# Substitutions in a two-helix minibinder against thioredoxin

A tryptophan stands just ahead of the active-site cysteines that thioredoxins use to reduce disulfides in other proteins. It marks the site studied here, on a thioredoxin from the fabid group of plants. All structures and binding effects are computed estimates, and none has been tested in an experiment.

Target sequence: MSQAPLFSSIHRYAIIEINEIQFNDTVLKANCPVLVEFVANWCSPCRLISPTIESLAQEYEDRLTVAKIDHDANPRLIEEYKVYGLPTLIHFKNGQEVPESRREGAITKVKLKDYVDALLESISVS

Starting binder, 64 residues: QSEESEEILERIYMALREMYKDRKEFEKMLKNGASEKELKRFLRNFKNIIEFLIDLIEEYLARQ

A model of the two together, with the target as the first chain:
């Protein structure tokens, strides 16, 4: 294994930015639940929750993968999943969108934790 | 008054600051003759921020 520079080792890999080519392997074939966040740089509510999403991804690193998808760069995913507003969160497990997992709009830290915990608990119970 | 209440207040101020920026962007859109698509996008974003602000205020009040 090659040595990564010390600077690059402090990069947080808790949130990964992916595109349409990477979606199948990163989201649909993942061995753990994946929370997908659709965003864009023109989206002010996206900017408001960016630190909250980063904090959640770090806290849940061992139980959840968080993937970020740019709306403008990925039109086929936007069309396929009918992403009409931003930010939009969709939870995936076992290659499928979890029913009723869609959440649009800026979300508070409290509500985001409740949302993720409910999805993780529901999946593990069933 | 807790550290979490102060954090929520900071988030409220951040949301208000984004709304101020959005107001300035809206003024530019009116001056430049924004398209229907641009106006609908703005309205959706602005509505989302208002809903977020309401949630923050409710959480703040619940902790008092």
């Amino acid at each position: 294994m090659s040595q990564a520079p010390l600077f690059s080792s402090i990069h947080r890999y808790a949130i990964i930015e992916i595109n349409e080519i990477q979606f199948n392997d990163t989201v649909l074939k993942a061995n753990c639940p994946v929370l997908v966040e659709f965003v864009a740089n023109w989206c002010s509510p996206c900017r408001l929750i960016s630190p909250t999403i980063e904090s959640l991804a770090q806290e849940y690193e061992d139980r959840l993968t968080v993937a970020k998808i740019d709306h403008d760069a990925n039109p086929r995913l936007i069309e396929e999943y009918k992403v009409y507003g931003l930010p939009t969160l969709i939870h995936f497990k076992n290659g499928q969108e979890v029913p009723e997992s869609r959440r649009e709009g800026a979300i508070t830290k409290v509500k985001l934790k409740d949302y993720v915990d409910a999805l993780l608990e529901s999946i593990s119970v069933s | 008054q807790s550290e979490e209440s102060e954090e929520i207040l900071e988030r409220i101020y951040m949301a208000l600051r984004e709304m101020y920026k959005d107001r300035k962007e809206f003024e530019k859109m009116l001056k430049n003759g924004a398209s229907e698509k641009e106006l609908k996008r703005f309205l959706r974003n602005f509505k989302n921020i208002i809903e977020f602000l309401i949630d923050l205020i409710e959480e703040y009040l619940a902790r008092q």

On the target, Trp42 leads into a helical stretch bearing Ser44, Pro45, Arg47, Leu48 and Ile49. Nearby lie loops containing Tyr84 to Pro87 and Gly105 to Thr108, followed by a helix bearing Lys109 to Lys111. The binder's first helix runs beside target Ser44 and Leu48, while its second extends from target Trp42 to Lys111. Each mutant is built on the current lead, initially the starting binder, and compared with it.

## Phenylalanine 52 to arginine, aspartate 55 to glutamate

In the model, Arg52 and Glu55 render the binder far less sticky toward the target. Binder Phe52, on the second helix, rests against target Leu48, Ile49, Ala106, Ile107 and Thr108. Arginine loses both isoleucines and brings charge into a largely nonpolar patch. Binder Glu55 keeps the salt bridge to target Lys111, so the lost ring is the likelier cause. The lead is unchanged.

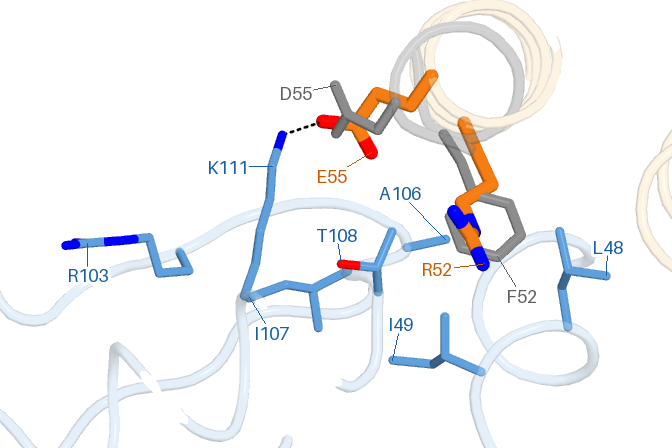
Phenylalanine 52 to arginine and aspartate 55 to glutamate near target Leu48, Ile49, Ile107 and Lys111, with old side chains gray, new ones orange and target residues blue. Here and below, any dashes link polar atoms that lie close in one sampled model; a bond that most other predictions lack is treated as absent in the text.

## Aspartate 22 to serine, arginine 41 to glycine

Given Ser22 and Gly41, the model expects essentially unaltered binding. The binder gives up the hydrogen bond from Asp22, on its first helix, to target Ser44, and the contact from Arg41, on its second, to target Trp42. Binder Glu18 picks up a hydrogen bond to Ser44, which may compensate. Neither substitution is kept.

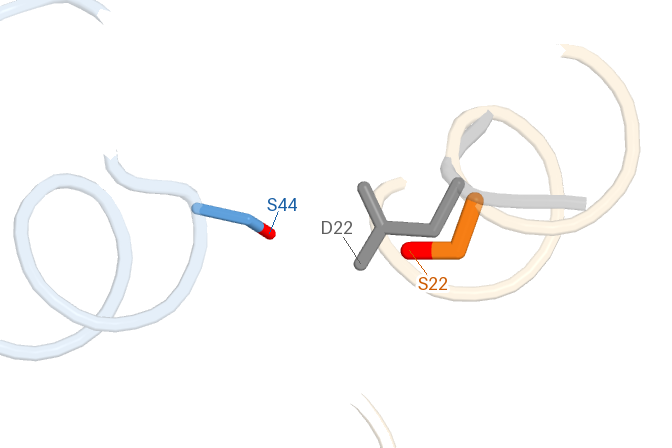
Aspartate 22 to serine beside target Ser44.

## Glutamate 18 to leucine, isoleucine 49 to valine

One would expect the Leu18, Val49 mutant to bind more weakly than the current lead. On the first helix, binder Leu18 trades a salt bridge with target Arg47 for contact with target Pro45. On the second, the shorter Val49 retains target Pro45 but no longer reaches Ser44 or Leu48. Either change could contribute, and both are dropped.

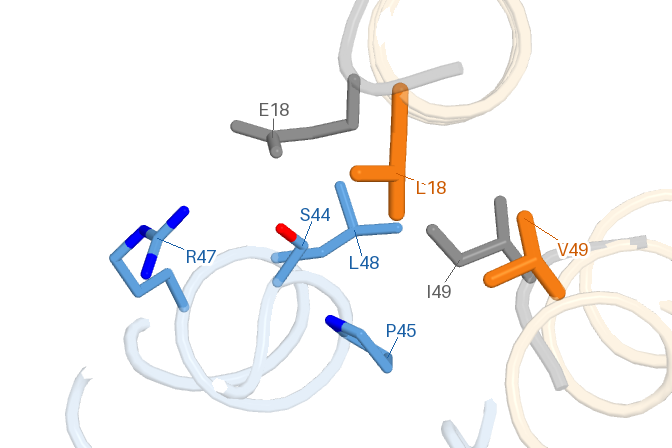
Glutamate 18 to leucine and isoleucine 49 to valine around target Ser44, Pro45, Arg47 and Leu48.

## Glutamate 18 to valine, glutamate 59 to alanine

Val18 with Ala59 likely disfavors complex formation strongly. Binder Val18 keeps only target Leu48. Near the end of the second helix, binder Glu59 hydrogen-bonds to target Thr108 and lies against Val110, and alanine does neither. Losing polar contacts at both ends of the site may explain the large drop. The lead stands.

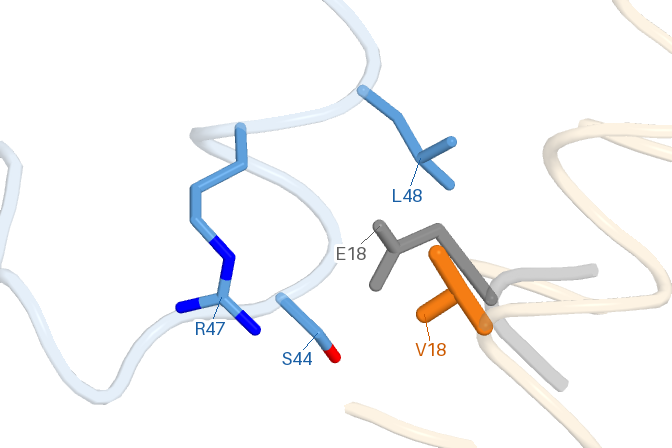
Glutamate 18 to valine near target Ser44, Arg47 and Leu48.

## Glutamate 7 to asparagine, aspartate 22 to glutamate, arginine 44 to histidine, isoleucine 49 to leucine

The binder receives Asn7, Glu22, His44 and Leu49, and the predicted outcome is little change. Position 7 loses a faint contact with target Lys109, while Glu22 preserves the bond to target Ser44. Binder His44 exchanges a salt bridge with target Glu104 for contact with Trp42 and a hydrogen bond to the Leu86 backbone. Binder Leu49 retains only target Pro45. Gains and losses may cancel, and none of the substitutions is kept.

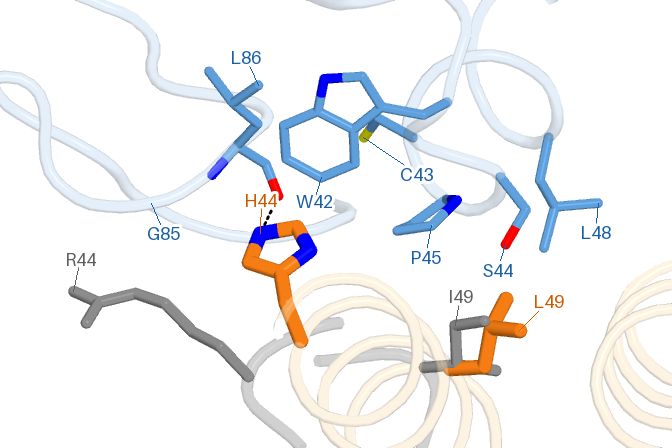
Arginine 44 to histidine and isoleucine 49 to leucine near target Trp42, Pro45, Leu48 and Leu86.

## Methionine 14 to alanine, phenylalanine 52 to tyrosine

Ala14 and Tyr52 render the modeled binder stickier toward the target. Binder Tyr52 covers the same nonpolar patch as phenylalanine, and position 14, on the first helix, only grazes target Leu48 before and after. Binder Glu7 gains a salt bridge to target Lys109, but the contacts at the substituted positions do not explain the improvement. This mutant becomes the current lead.

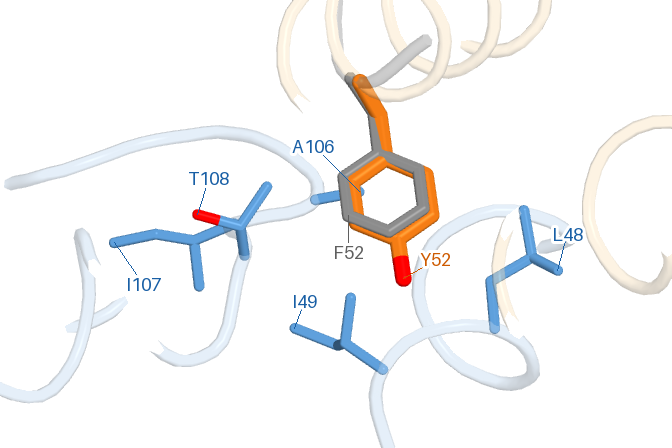
Phenylalanine 52 to tyrosine against target Leu48, Ile49, Ala106, Ile107 and Thr108.

## Asparagine 45 to isoleucine, tyrosine 52 to leucine

Given Ile45 and Leu52, the model expects diminished binding. Binder Ile45, on the second helix, adds target Trp42 to its contact with Pro45. Binder Leu52 loses target Ile49, as arginine did, and the bridge from binder Glu7 to target Lys109 disappears. An aromatic ring seems to fill this patch better than a smaller aliphatic side chain. The lead stays.

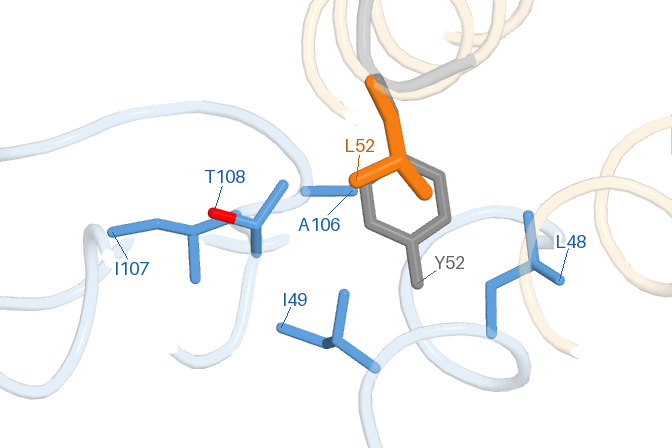
Tyrosine 52 to leucine near target Leu48, Ile49 and Ile107.

## Arginine 11 to methionine, arginine 44 to lysine

The Met11, Lys44 mutant is expected to bind about as tightly as the current lead. Binder position 11, on the first helix, only brushes target Leu48 and Thr52 with either side chain. Binder Lys44 preserves the positive charge and the salt bridge to target Glu104, and hydrogen-bonds to the Tyr84 backbone. The pair is not carried forward.

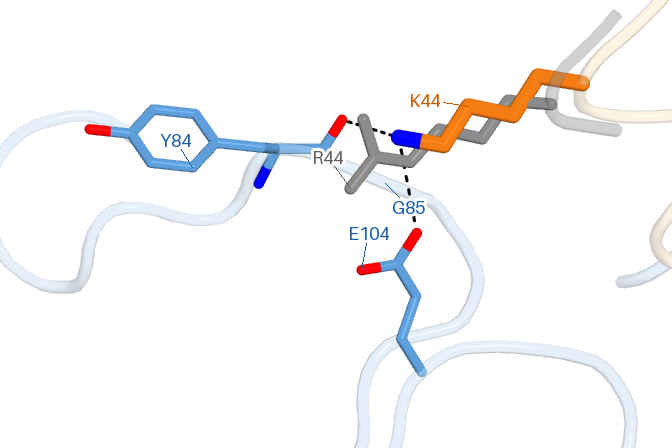
Arginine 44 to lysine beside target Tyr84, Gly85 and Glu104.

## Glutamate 7 to aspartate, arginine 63 to alanine

Asp7 with Ala63 likely leaves complex formation largely unaffected. The shorter acid on the binder loses its salt bridge to target Lys109, and Ala63, at the binder's tip, loses a glancing contact with target Val110. These peripheral contacts appear to be worth little. The lead is unchanged.

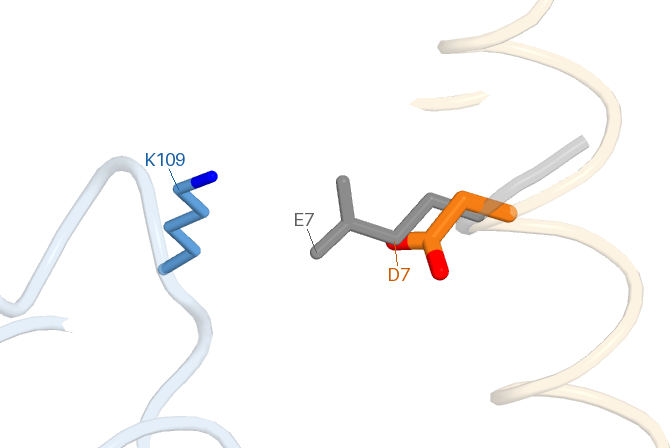
Glutamate 7 to aspartate near target Lys109.

## Glutamate 18 to isoleucine, aspartate 22 to lysine

The binder takes Ile18 and Lys22, with no appreciable change in predicted binding. Binder Ile18 lies against target Ser44 and Pro45 in place of Arg47 and Leu48, and binder Lys22 loses the bond to Ser44. The Arg47 salt bridge thus looks replaceable, which weakens it as an explanation for the leucine and valine results. Neither substitution is kept.

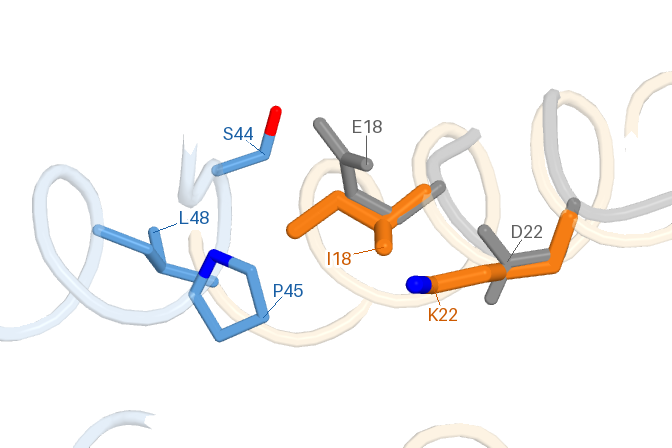
Glutamate 18 to isoleucine and aspartate 22 to lysine near target Ser44, Pro45 and Leu48, with the old binder overlaid on the new pose.

## Arginine 44 to phenylalanine, arginine 63 to glutamine

In the model, Phe44 and Gln63 leave the binder about as sticky as before. Binder Phe44 settles against target Gly85 and Leu86 without the Glu104 salt bridge, and binder Gln63 makes no lasting contact. This target loop seems to accept either a cation or a ring. The lead stands.

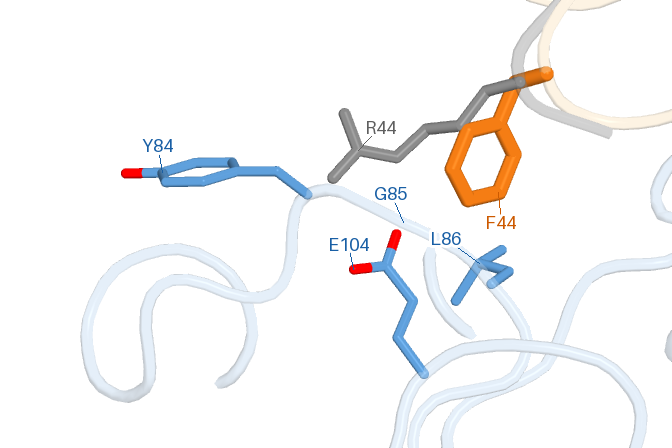
Arginine 44 to phenylalanine near target Gly85, Leu86 and Glu104.

## Glutamate 18 to proline, arginine 41 to leucine

Given Pro18 and Leu41, the model expects weaker binding. Neither binder residue holds a contact, so target Arg47 and Trp42 lose these partners. Proline lacks the backbone hydrogen that a helix needs, and a distorted first helix could explain why binder Ala15 and Asp22 also lose their contacts. Both substitutions are dropped.

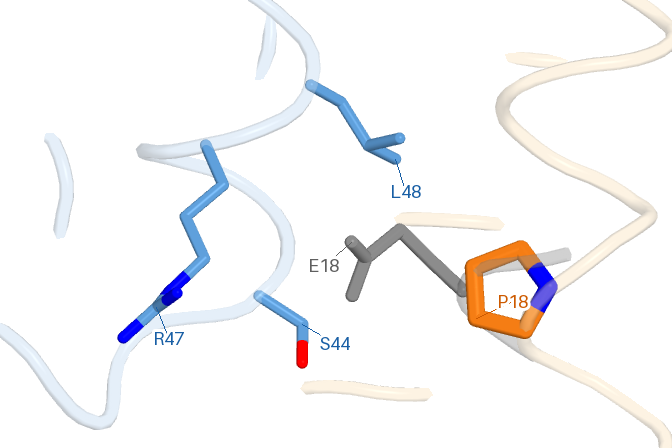
Glutamate 18 to proline near target Ser44, Arg47 and Leu48.

## Glutamate 18 to tyrosine, asparagine 48 to threonine

One would expect the Tyr18, Thr48 mutant to bind more tightly than the current lead. Binder Tyr18 spans target Ser44, Arg47 and Leu48, replacing the salt bridge with a broad ring surface. Binder Thr48, on the second helix, keeps target Pro45 and Gly105 and adds Ala106. Closer packing at either position may be responsible. This mutant becomes the current lead.

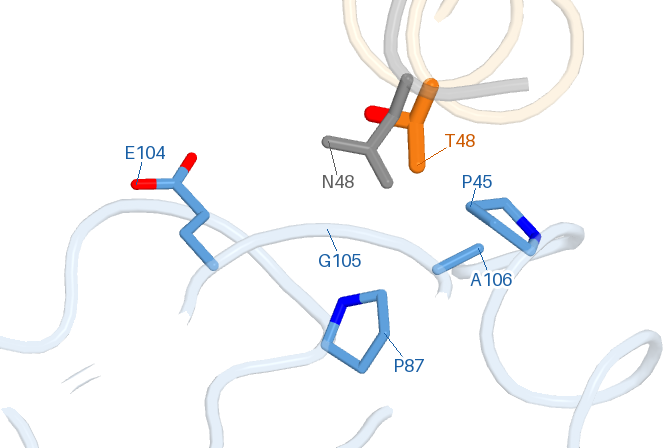
Asparagine 48 to threonine near target Pro45, Gly105 and Ala106.

## Arginine 41 to asparagine, glutamate 59 to arginine

Asn41 with Arg59 likely disfavors complex formation by a wide margin. Binder Asn41 leaves target Trp42, a loss the glycine mutant tolerates. Binder Arg59 still touches target Val110 but loses the Thr108 hydrogen bond and places positive charge near Lys111. Together with the alanine result, this points toward Glu59 as an anchor. The lead stays.

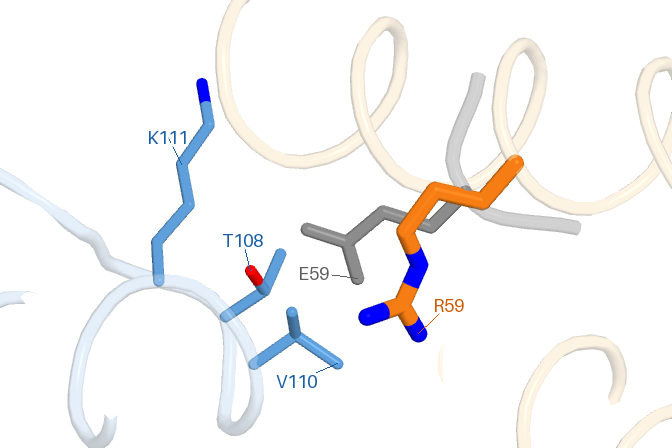
Glutamate 59 to arginine near target Thr108, Val110 and Lys111.

## Glutamate 7 to glycine, aspartate 22 to tryptophan

The binder receives Gly7 and Trp22, and predicted binding declines. Its links to target Lys109 and Ser44 vanish, and binder Tyr18 slips off target Arg47. Other mutants shed those links without penalty, so glycine's poor helix propensity or tryptophan's bulk may matter more. Neither substitution is kept.

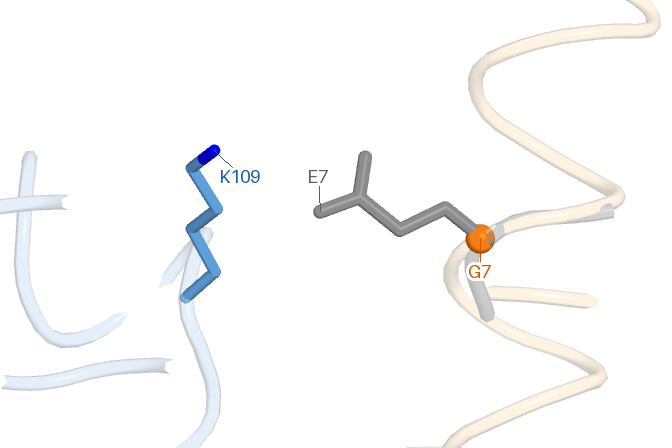
Glutamate 7 to glycine near target Lys109.

## Alanine 15 to glutamate, arginine 63 to aspartate

Glu15 and Asp63 render the modeled binder much less sticky. Binder Glu15 gains a salt bridge to target Arg47 and presses against Leu48, but binder Tyr18 loses target Ser44 and Leu48, and Asp22 loses its hydrogen bond. Binder Asp63 makes no steady contact, like the tolerated alanine and glutamine, so crowding at position 15 is the likelier cause. The lead is unchanged.

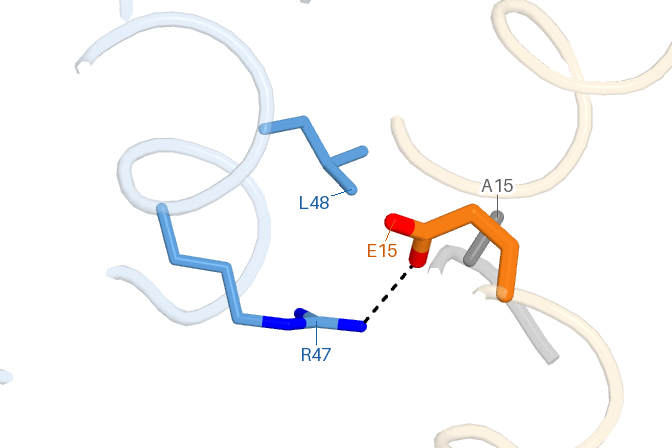
Alanine 15 to glutamate beside target Arg47 and Leu48.

## Arginine 11 to methionine, tyrosine 20 to glutamate, glutamate 38 to aspartate, isoleucine 54 to alanine

Given Met11, Glu20, Asp38 and Ala54, the model expects improved binding. Binder Met11 gives up a hydrogen bond to the backbone of target Leu48 and only skims Leu48 and Thr52. The other positions, spread over both helices, have no steady target contact before or after. The contacts do not explain the gain, and the whole set is carried forward.

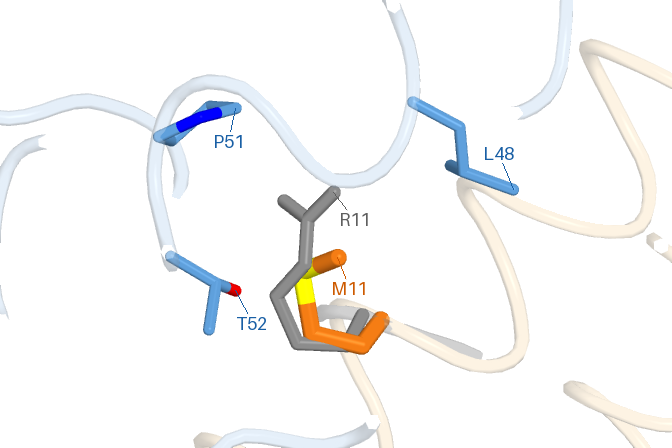
Arginine 11 to methionine near target Leu48, Pro51 and Thr52.

## The resulting binder

This last mutant is the best overall, with a confidently modeled interface and predicted binding far better than that of the starting binder. It carries Met11, Ala14, Tyr18, Glu20, Asp38, Thr48, Tyr52 and Ala54.

Final sequence: QSEESEEILEMIYAALRYMEKDRKEFEKMLKNGASEKDLKRFLRNFKTIIEYLADLIEEYLARQ

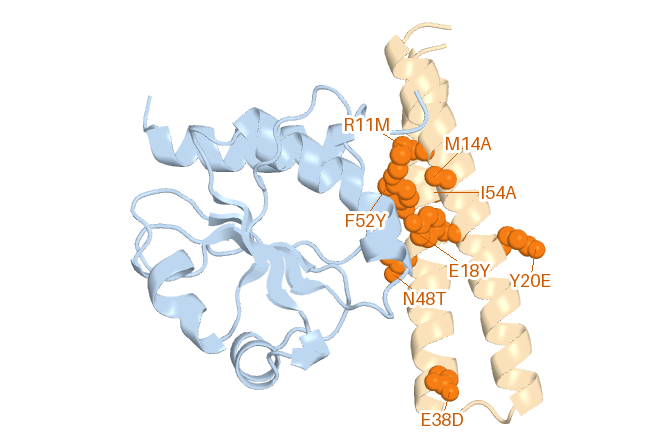
The whole final complex, with the target pale blue, the binder pale orange and side chains that differ from the start as orange spheres.

## What this thioredoxin wants from a binder

Every substitution is tested in company, so single-position preferences are inferences. The predictions favor an aromatic ring at binder position 52, over the patch formed by target Leu48, Ile49 and Ala106 to Thr108, and glutamate at 59 to hydrogen-bond with target Thr108. They also favor binder Tyr18 across target Ser44, Arg47 and Leu48, paired with Thr48 against target Pro45, Gly105 and Ala106. Binder Ile49 supports this packing, and position 15 appears best left small.

Binder positions 7, 22, 41, 44 and 63 each tolerate some replacements, and salt bridges to target Arg47, Glu104 and Lys109 look optional. The predictions argue against arginine or leucine at binder position 52, alanine or arginine at 59, glutamate at 15, and proline or glycine in the first helix.